# Side-chain preferences of a minibinder against UPF0336 protein SBI_06152

The target is the actinomycete UPF0336 protein SBI_06152: MALDQSFVGRSYPPTAPYEVGREKIREFAEAINDANPVYFDPEAAKAFDHPDVIAPPTFVFALTFKAAGQQVIEDPQLGLDYSRVVHGDQRFVYSRPLHAGDRVTVTSTIDSIKSLAGNDILSVRGEVHDEAGEHVVTSYTTLVSRAVEAQDTPAAQDAPAAAQDAQAAKDGR

The starting design is a minibinder of 81 residues: QPPPDEPVGRITFRFKLDGGVDVRIDLTIYPDKTVRVDVRDLNTGEEASFTIRAESEEDLLGAANQGFEPTPDGWVPKRLR

This is the structural model for those sequences.
Amino acid sequence: MALDQSFVGRSYPPTAPYEVGREKIREFAEAINDANPVYFDPEAAKAFDHPDVIAPPTFVFALTFKAAGQQVIEDPQLGLDYSRVVHGDQRFVYSRPLHAGDRVTVTSTIDSIKSLAGNDILSVRGEVHDEAGEHVVTSYTTLVSRAVEAQDTPAAQDAPAAAQDAQAAKDGR
Amino acid sequence: QPPPDEPVGRITFRFKLDGGVDVRIDLTIYPDKTVRVDVRDLNTGEEASFTIRAESEEDLLGAANQGFEPTPDGWVPKRLR
Repeated sequence: MALDQSFVGRSYPPTAPYEVGREKIREFAEAINDANPVYFDPEAAKAFDHPDVIAPPTFVFALTFKAAGQQVIEDPQLGLDYSRVVHGDQRFVYSRPLHAGDRVTVTSTIDSIKSLAGNDILSVRGEVHDEAGEHVVTSYTTLVSRAVEAQDTPAAQDAPAAAQDAQAAKDGR
Repeated sequence: QPPPDEPVGRITFRFKLDGGVDVRIDLTIYPDKTVRVDVRDLNTGEEASFTIRAESEEDLLGAANQGFEPTPDGWVPKRLR
């Protein structure tokens, strides 16, 4: 059964604030084997005009994917079967890096749901703001949910509204 | 010589920072835990590729990060030469 298109545009409540800590940044940088001093030494980061150590570019993935998991993927009304989900694209659009001392929230929104060959393709947008309300980073996460096999949809279906996906919105630059 | 294994996964990161940075990083994951990393600076067209082994999710996230170096505004693509 295809996911319900009426969920497109659904936004979930912002997460509880998360404080970005020096120790978490250090642990992450160690785990990914990146010894750049701006992740470990506040004075090195301040030499680059950052308020404190900064998080590596992919650090925020843990925040945005956790939020999507807890709110979108586990939404019982959406009915997504996480055991059948494969991660597709991941994009980040930063206004600035995260740094230690940031307190941030994540607001997740379902951007699109597309059905193709019995699979559902879910696009989730996660917006990260600091406690002053300033944008830090937007995450775009594509999830592919494989169809539940051996099911036929009953004939009780509504005629869809005209589909008007501008797929070839070729960015002019 | 047997053909290379087919990839078991692919993750694309795109990092865009206001004021100029626009980088795409493609991770191609193989069954032997080898990961090909392809970095493209979308502003200049410069490309770099390298291979790592990834035993964990942290290794994959680190592979994506290894395409960058810090600046006052965040990060820029690292030049591999």

The site combines an exposed β-strand of the target with a neighbouring surface of helices and loops. The binder's first strand pairs with the target strand through backbone hydrogen bonds to Gln90, Phe92 and Tyr94. The binder's helix places Leu61 and Asn65 against target Thr58, while the binder segment from Pro70 to Trp75 reaches target Val38, Phe48, His50 and Pro57.

All structures and outcomes here come from comparing computed predictions, and none is measured. Each round applies one or more swaps to the binder, starting from the best design so far, called the reference.

## The paired strand

In round 1, the Lys16→Glu variant is set against the starting design, and its predicted binding is superior. Either residue makes backbone hydrogen bonds with target Phe92 and Tyr94 and rests against Val93, but glutamate adds a salt bridge to target Arg91. Replacing a positive charge with a negative one beside that arginine is the likely source of the gain, although binder Pro70 also picks up a contact with target Phe48. Glu16 is carried forward.

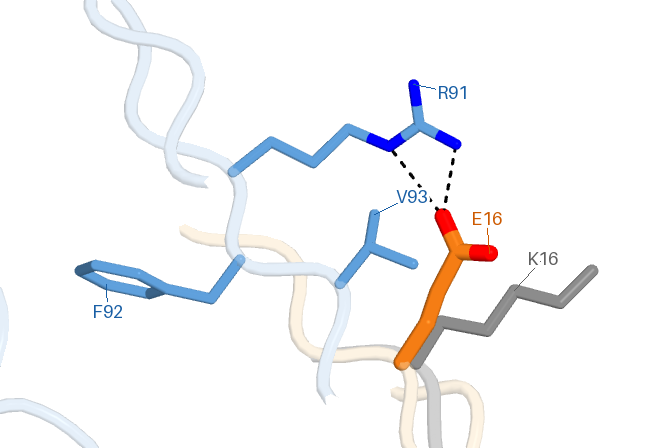
Lys16→Glu is shown with the old side chain in gray, the new one in orange, and target Arg91, Phe92 and Val93 in blue. Only one of the repeated predictions is pictured each time, with dashes for its possible hydrogen bonds; the text goes by what most predictions agree on, which may be fewer bonds.

With Asp18→Pro and Asp73→Glu in round 2, modelled binding comes out far stronger than for the reference. Binder position 18 trades a backbone hydrogen bond with target Tyr94 for packing against that residue. Binder Asp73 only grazes target His50 and Pro97, and Glu73 grazes Pro97 alone. Proline may help by stiffening the end of the strand and offering a nonpolar ring to the tyrosine, but the effects of the swaps cannot be separated. Both enter the reference.

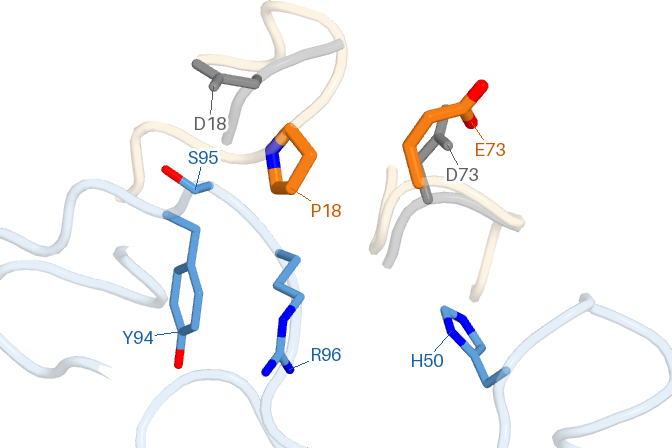
Asp18→Pro and Asp73→Glu are shown with target His50, Tyr94, Ser95 and Arg96.

The Leu17→Lys variant of round 3 is predicted to be a weaker binder than the reference. Lysine still lies against target Tyr94, as leucine does, but binder Pro18 loses its contact with that residue. A charged side chain probably suits this aromatic neighbourhood less well than a hydrophobic one. Leu17 stays.

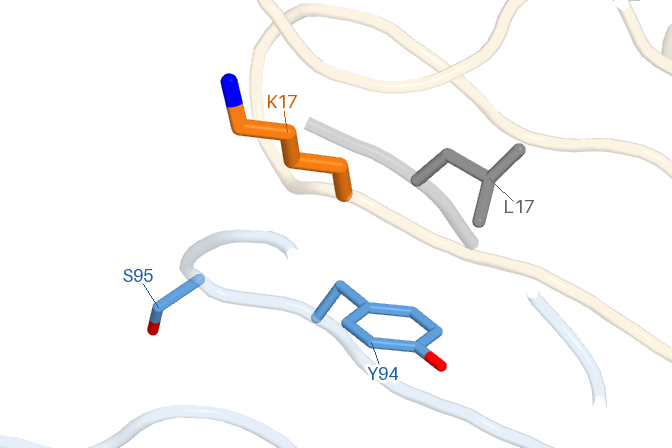
Leu17→Lys is shown beside target Tyr94 and Ser95.

## The helix and the segment beyond it

Round 4 sets Asn65→Tyr against the reference, and its computed binding is far inferior. Binder Asn65 hydrogen-bonds to both the backbone and the side chain of target Thr58 while nestling against Ile32 and Pro57. Tyrosine stays beside target Ile32 and Pro57, touches Pro56 and hydrogen-bonds to Tyr39, but it loses Thr58 altogether and the binder shifts. The bulky ring apparently cannot reproduce the close polar fit of the small amide, so Asn65 is retained.

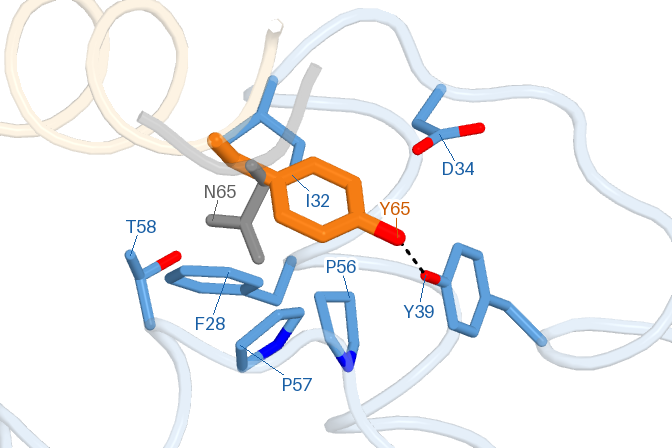
Asn65→Tyr is shown among target residues including Ile32, Tyr39, Pro56, Pro57 and Thr58.

With Gly67→Leu in round 5, predicted binding comes out stronger than for the reference. Neither residue makes a lasting contact with the target, so direct contacts do not explain the result. The binder settles differently, with its Gln66 gaining a hydrogen bond to the backbone of target Ile32 and its Leu61 leaving target Phe28. Leucine favors helical structure more than glycine does and may steady this end of the helix. Leu67 is carried forward.

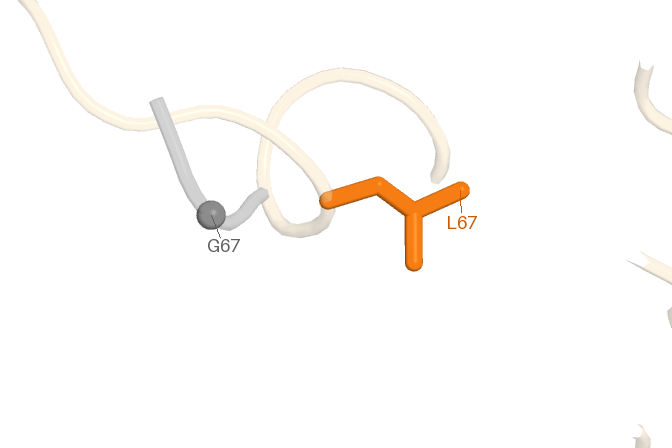
Gly67→Leu is shown with no target residue near enough to be drawn.

The Pro70→Gln variant of round 6 is modelled as a far weaker binder than the reference. Proline sits against target Asn36 and Val38, whereas glutamine leaves Asn36, keeps Val38, reaches Phe48 and hydrogen-bonds to His50. The binder moves, and among other changes the backbone hydrogen bond from its Thr71 to target His50 disappears. Proline's rigid ring plausibly holds this segment in a shape that matters more than the added contacts. Pro70 stays.

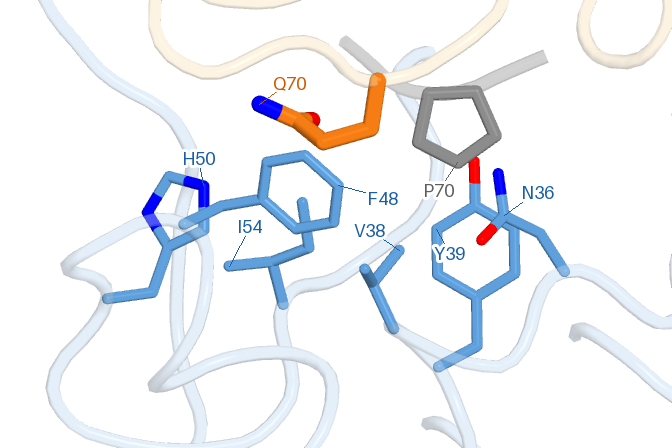
Pro70→Gln is shown with target residues including Asn36, Val38, Phe48 and His50.

Round 7 sets Val8→Thr with Gln66→Asn against the reference, and predicted binding is indistinguishable. Binder position 8 loses only glancing contacts with target Ala163 and Ala168. The shorter amide at binder position 66 keeps the hydrogen bond to the backbone of target Asn33, gives up the one to Ile32 and touches Asp34. These changes seem either minor or mutually offsetting, and neither swap is kept.

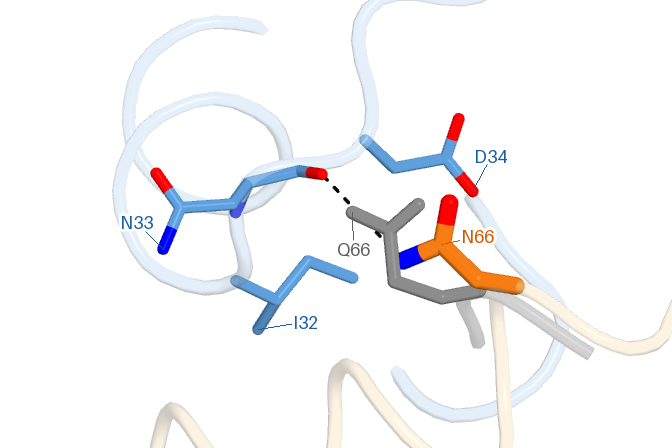
Gln66→Asn is shown beside target Ile32, Asn33 and Asp34.

## Side chains along the paired strand

With Ile11→Val and Glu55→Leu in round 8, computed binding comes out weaker than for the reference. Valine still brushes target Gly88 and Asp89 but loses a faint contact with Pro160, and binder position 55 has no stable target contact in either form. The binder shifts, yet the contacts offer no clear explanation, and neither swap can be blamed alone. Both are dropped.

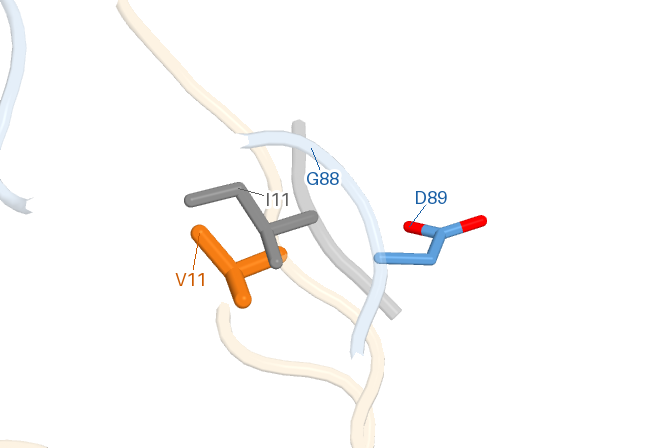
Ile11→Val is shown beside target Gly88 and Asp89.

The Leu17→Phe variant of round 9 is predicted to bind about as well as the reference. Phenylalanine keeps the contact with target Tyr94 and extends to Pro57. Taken with the lysine result, this suggests that the position prefers a hydrophobic side chain but gains nothing from extra bulk. As the binder readjusts, its Thr12 loses a hydrogen bond to target Asp89 and its Leu61 leaves target Phe61, so those losses need not signal a poorer design. Leu17 remains.

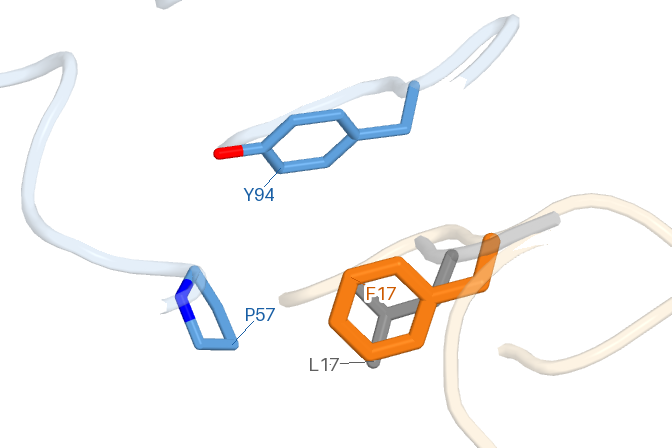
Leu17→Phe is shown with target Pro57 and Tyr94.

Round 10 sets Arg10→Glu with Glu16→Lys against the reference, and modelled binding is inferior. Binder position 10 loses a marginal contact with target Pro160. Binder Lys16 preserves the strand pairing but forfeits the salt bridge to target Arg91, while binder Arg14 no longer lies close to that like charge. The missing salt bridge is a likely cause given round 1, though this pair does not isolate it. The reference is unchanged.

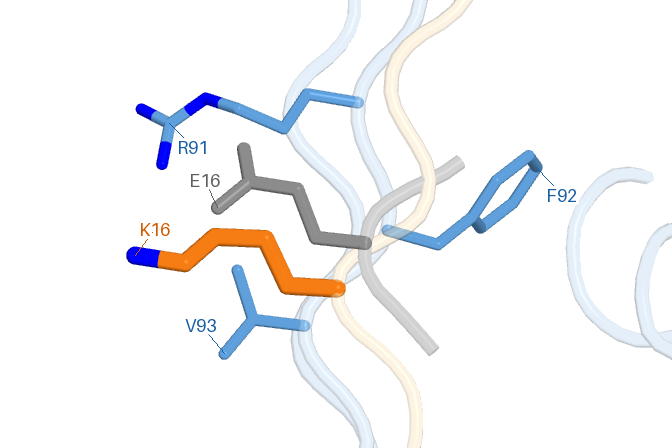
Glu16→Lys is shown with target Arg91, Phe92 and Val93.

## The target's loops and the adjoining strand

With Ser56→Arg and Pro70→Glu in round 11, predicted binding comes out far weaker than for the reference. Binder Arg56 gains a hydrogen bond to the backbone of target Ala31, where serine has no lasting contact. Binder Glu70 behaves much like the earlier glutamine, leaving target Asn36, touching Val38 and Phe48, and bonding to His50 as the binder shifts. That resemblance points to the loss of proline, although a cost from the arginine cannot be excluded. Neither swap is kept.

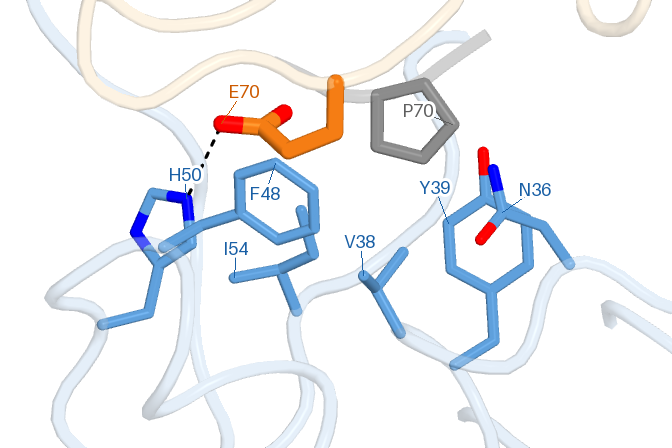
Pro70→Glu is shown with target residues including Asn36, Val38, Phe48 and His50.

The round 12 variant, Leu17→Ile with Trp75→Met, is computed to be a far weaker binder than the reference. Isoleucine maintains the contact with target Tyr94. In the reference, binder Trp75 hydrogen-bonds to target Tyr39 and lies among Ile54, Pro56, Pro57, Tyr94 and Pro97. Methionine touches target Val38, Tyr39, Ile54 and Pro57, but loses the hydrogen bond along with Pro56, Tyr94 and Pro97. A flexible chain probably fills this pocket less well than the broad indole ring, though the isoleucine may also contribute. Both swaps are dropped.

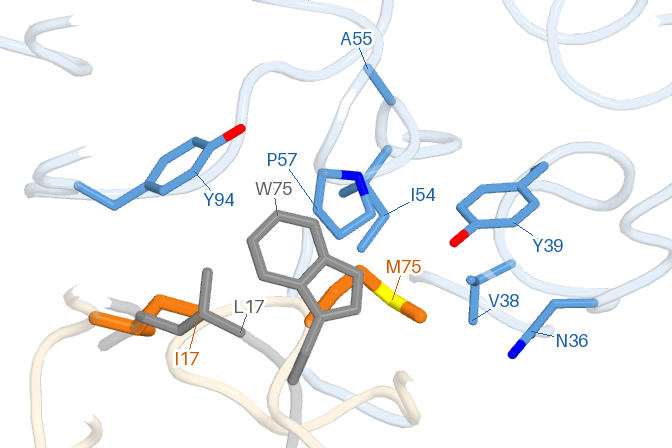
Trp75→Met and Leu17→Ile are shown with target residues including Val38, Tyr39, Ile54, Pro57 and Tyr94.

Round 13 sets Glu16→Lys alone against the reference, and its predicted binding is inferior. The backbone hydrogen bonds and the contact with target Val93 survive, but the salt bridge to Arg91 does not. Binder Arg14 again ceases to crowd target Arg91, evidently without making up the loss. This swap therefore carries a penalty without Arg10→Glu, which supports charge pairing as the explanation. Glu16 stays.

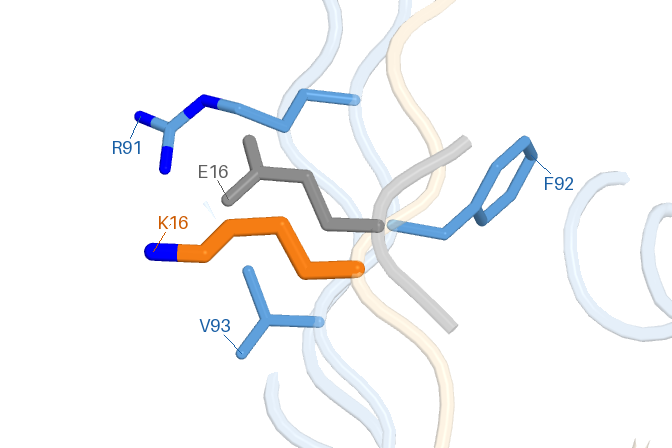
Glu16→Lys is shown beside target Arg91, Phe92 and Val93.

With Pro18→Ile and Glu57→Thr in round 14, modelled binding comes out weaker than for the reference. Isoleucine keeps target Tyr94 and adds contacts with Ser95 and Arg96. Threonine loses the glutamate's hydrogen bond and packing with target His87 and merely skims Asp165. The cost could lie in losing proline's rigidity, the histidine interaction or both, and the reference stands.

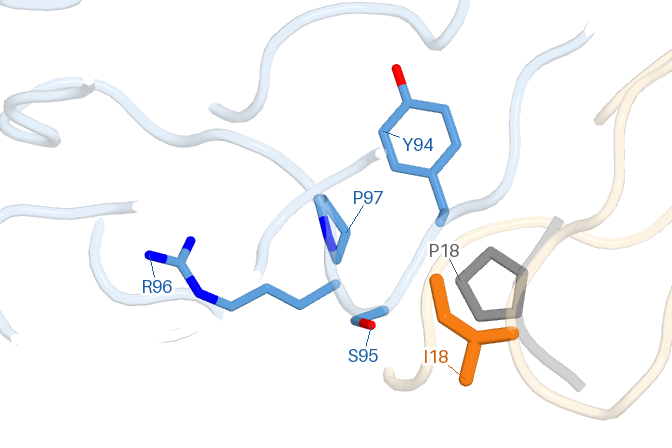
Pro18→Ile is shown with target Tyr94, Ser95, Arg96 and Pro97.

The Trp75→Tyr variant of round 15 is predicted to be a far weaker binder than the reference. Tyrosine still meets target Pro56, Pro57, Tyr94 and Pro97, but it loses Ile54 and exchanges the hydrogen bond to Tyr39 for one to the backbone of Ala55. The binder also shifts. Since this swap is made alone, it suggests that an aromatic ring is not enough, and that the pocket favors the size and hydrogen-bonding geometry of indole. Trp75 is retained.

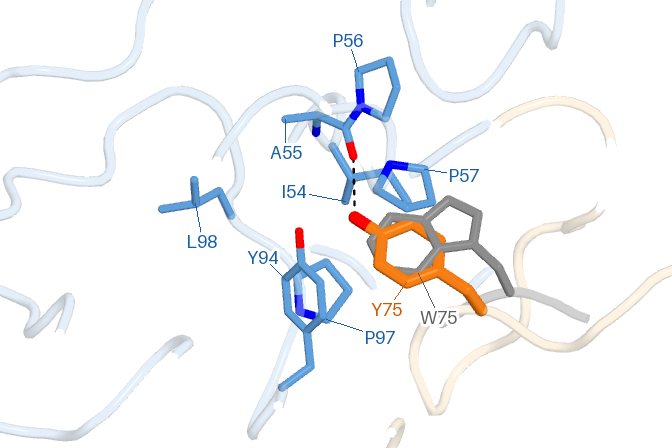
Trp75→Tyr is shown with target residues including Ile54, Ala55, Pro56, Pro57, Tyr94 and Pro97.

## The interface as a whole

The best design of the series is the reference established in round 5, which carries Lys16→Glu, Asp18→Pro, Gly67→Leu and Asp73→Glu. Its predicted binding is far better than that of the starting design, and its interface is modelled with confidence.

Its sequence is: QPPPDEPVGRITFRFELPGGVDVRIDLTIYPDKTVRVDVRDLNTGEEASFTIRAESEEDLLGAANQLFEPTPEGWVPKRLR

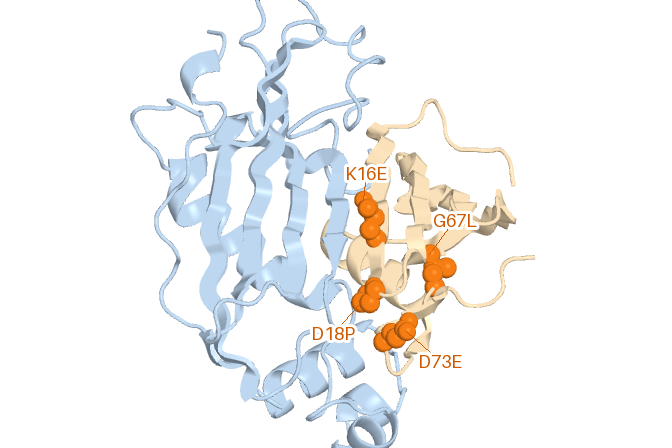
The final complex is shown with the target in pale blue, the binder in pale orange, and the side chains that differ from the start as orange spheres.

Along the target strand, the predictions favor backbone pairing from binder positions 12, 14 and 16, with glutamate rather than lysine at 16 to meet target Arg91. Beside target Tyr94, they favor leucine or phenylalanine over lysine at binder position 17. Binder Pro18, Glu57 and Glu73 belong to the preferred design, although each is tested only alongside another swap.

Across the neighbouring surface, the predictions favor a compact amide at binder position 65 to hydrogen-bond with target Thr58, proline at 70 against target Asn36 and Val38, and tryptophan at 75 in the pocket lined by target Tyr39, Ile54 and Pro57. They also prefer leucine to glycine at binder position 67, which has no steady contact with the target. The changes most clearly to avoid are a bulky ring at 65, a flexible polar side chain at 70 and a smaller residue at 75, since these variants fare far worse in the predictions even though they form new contacts.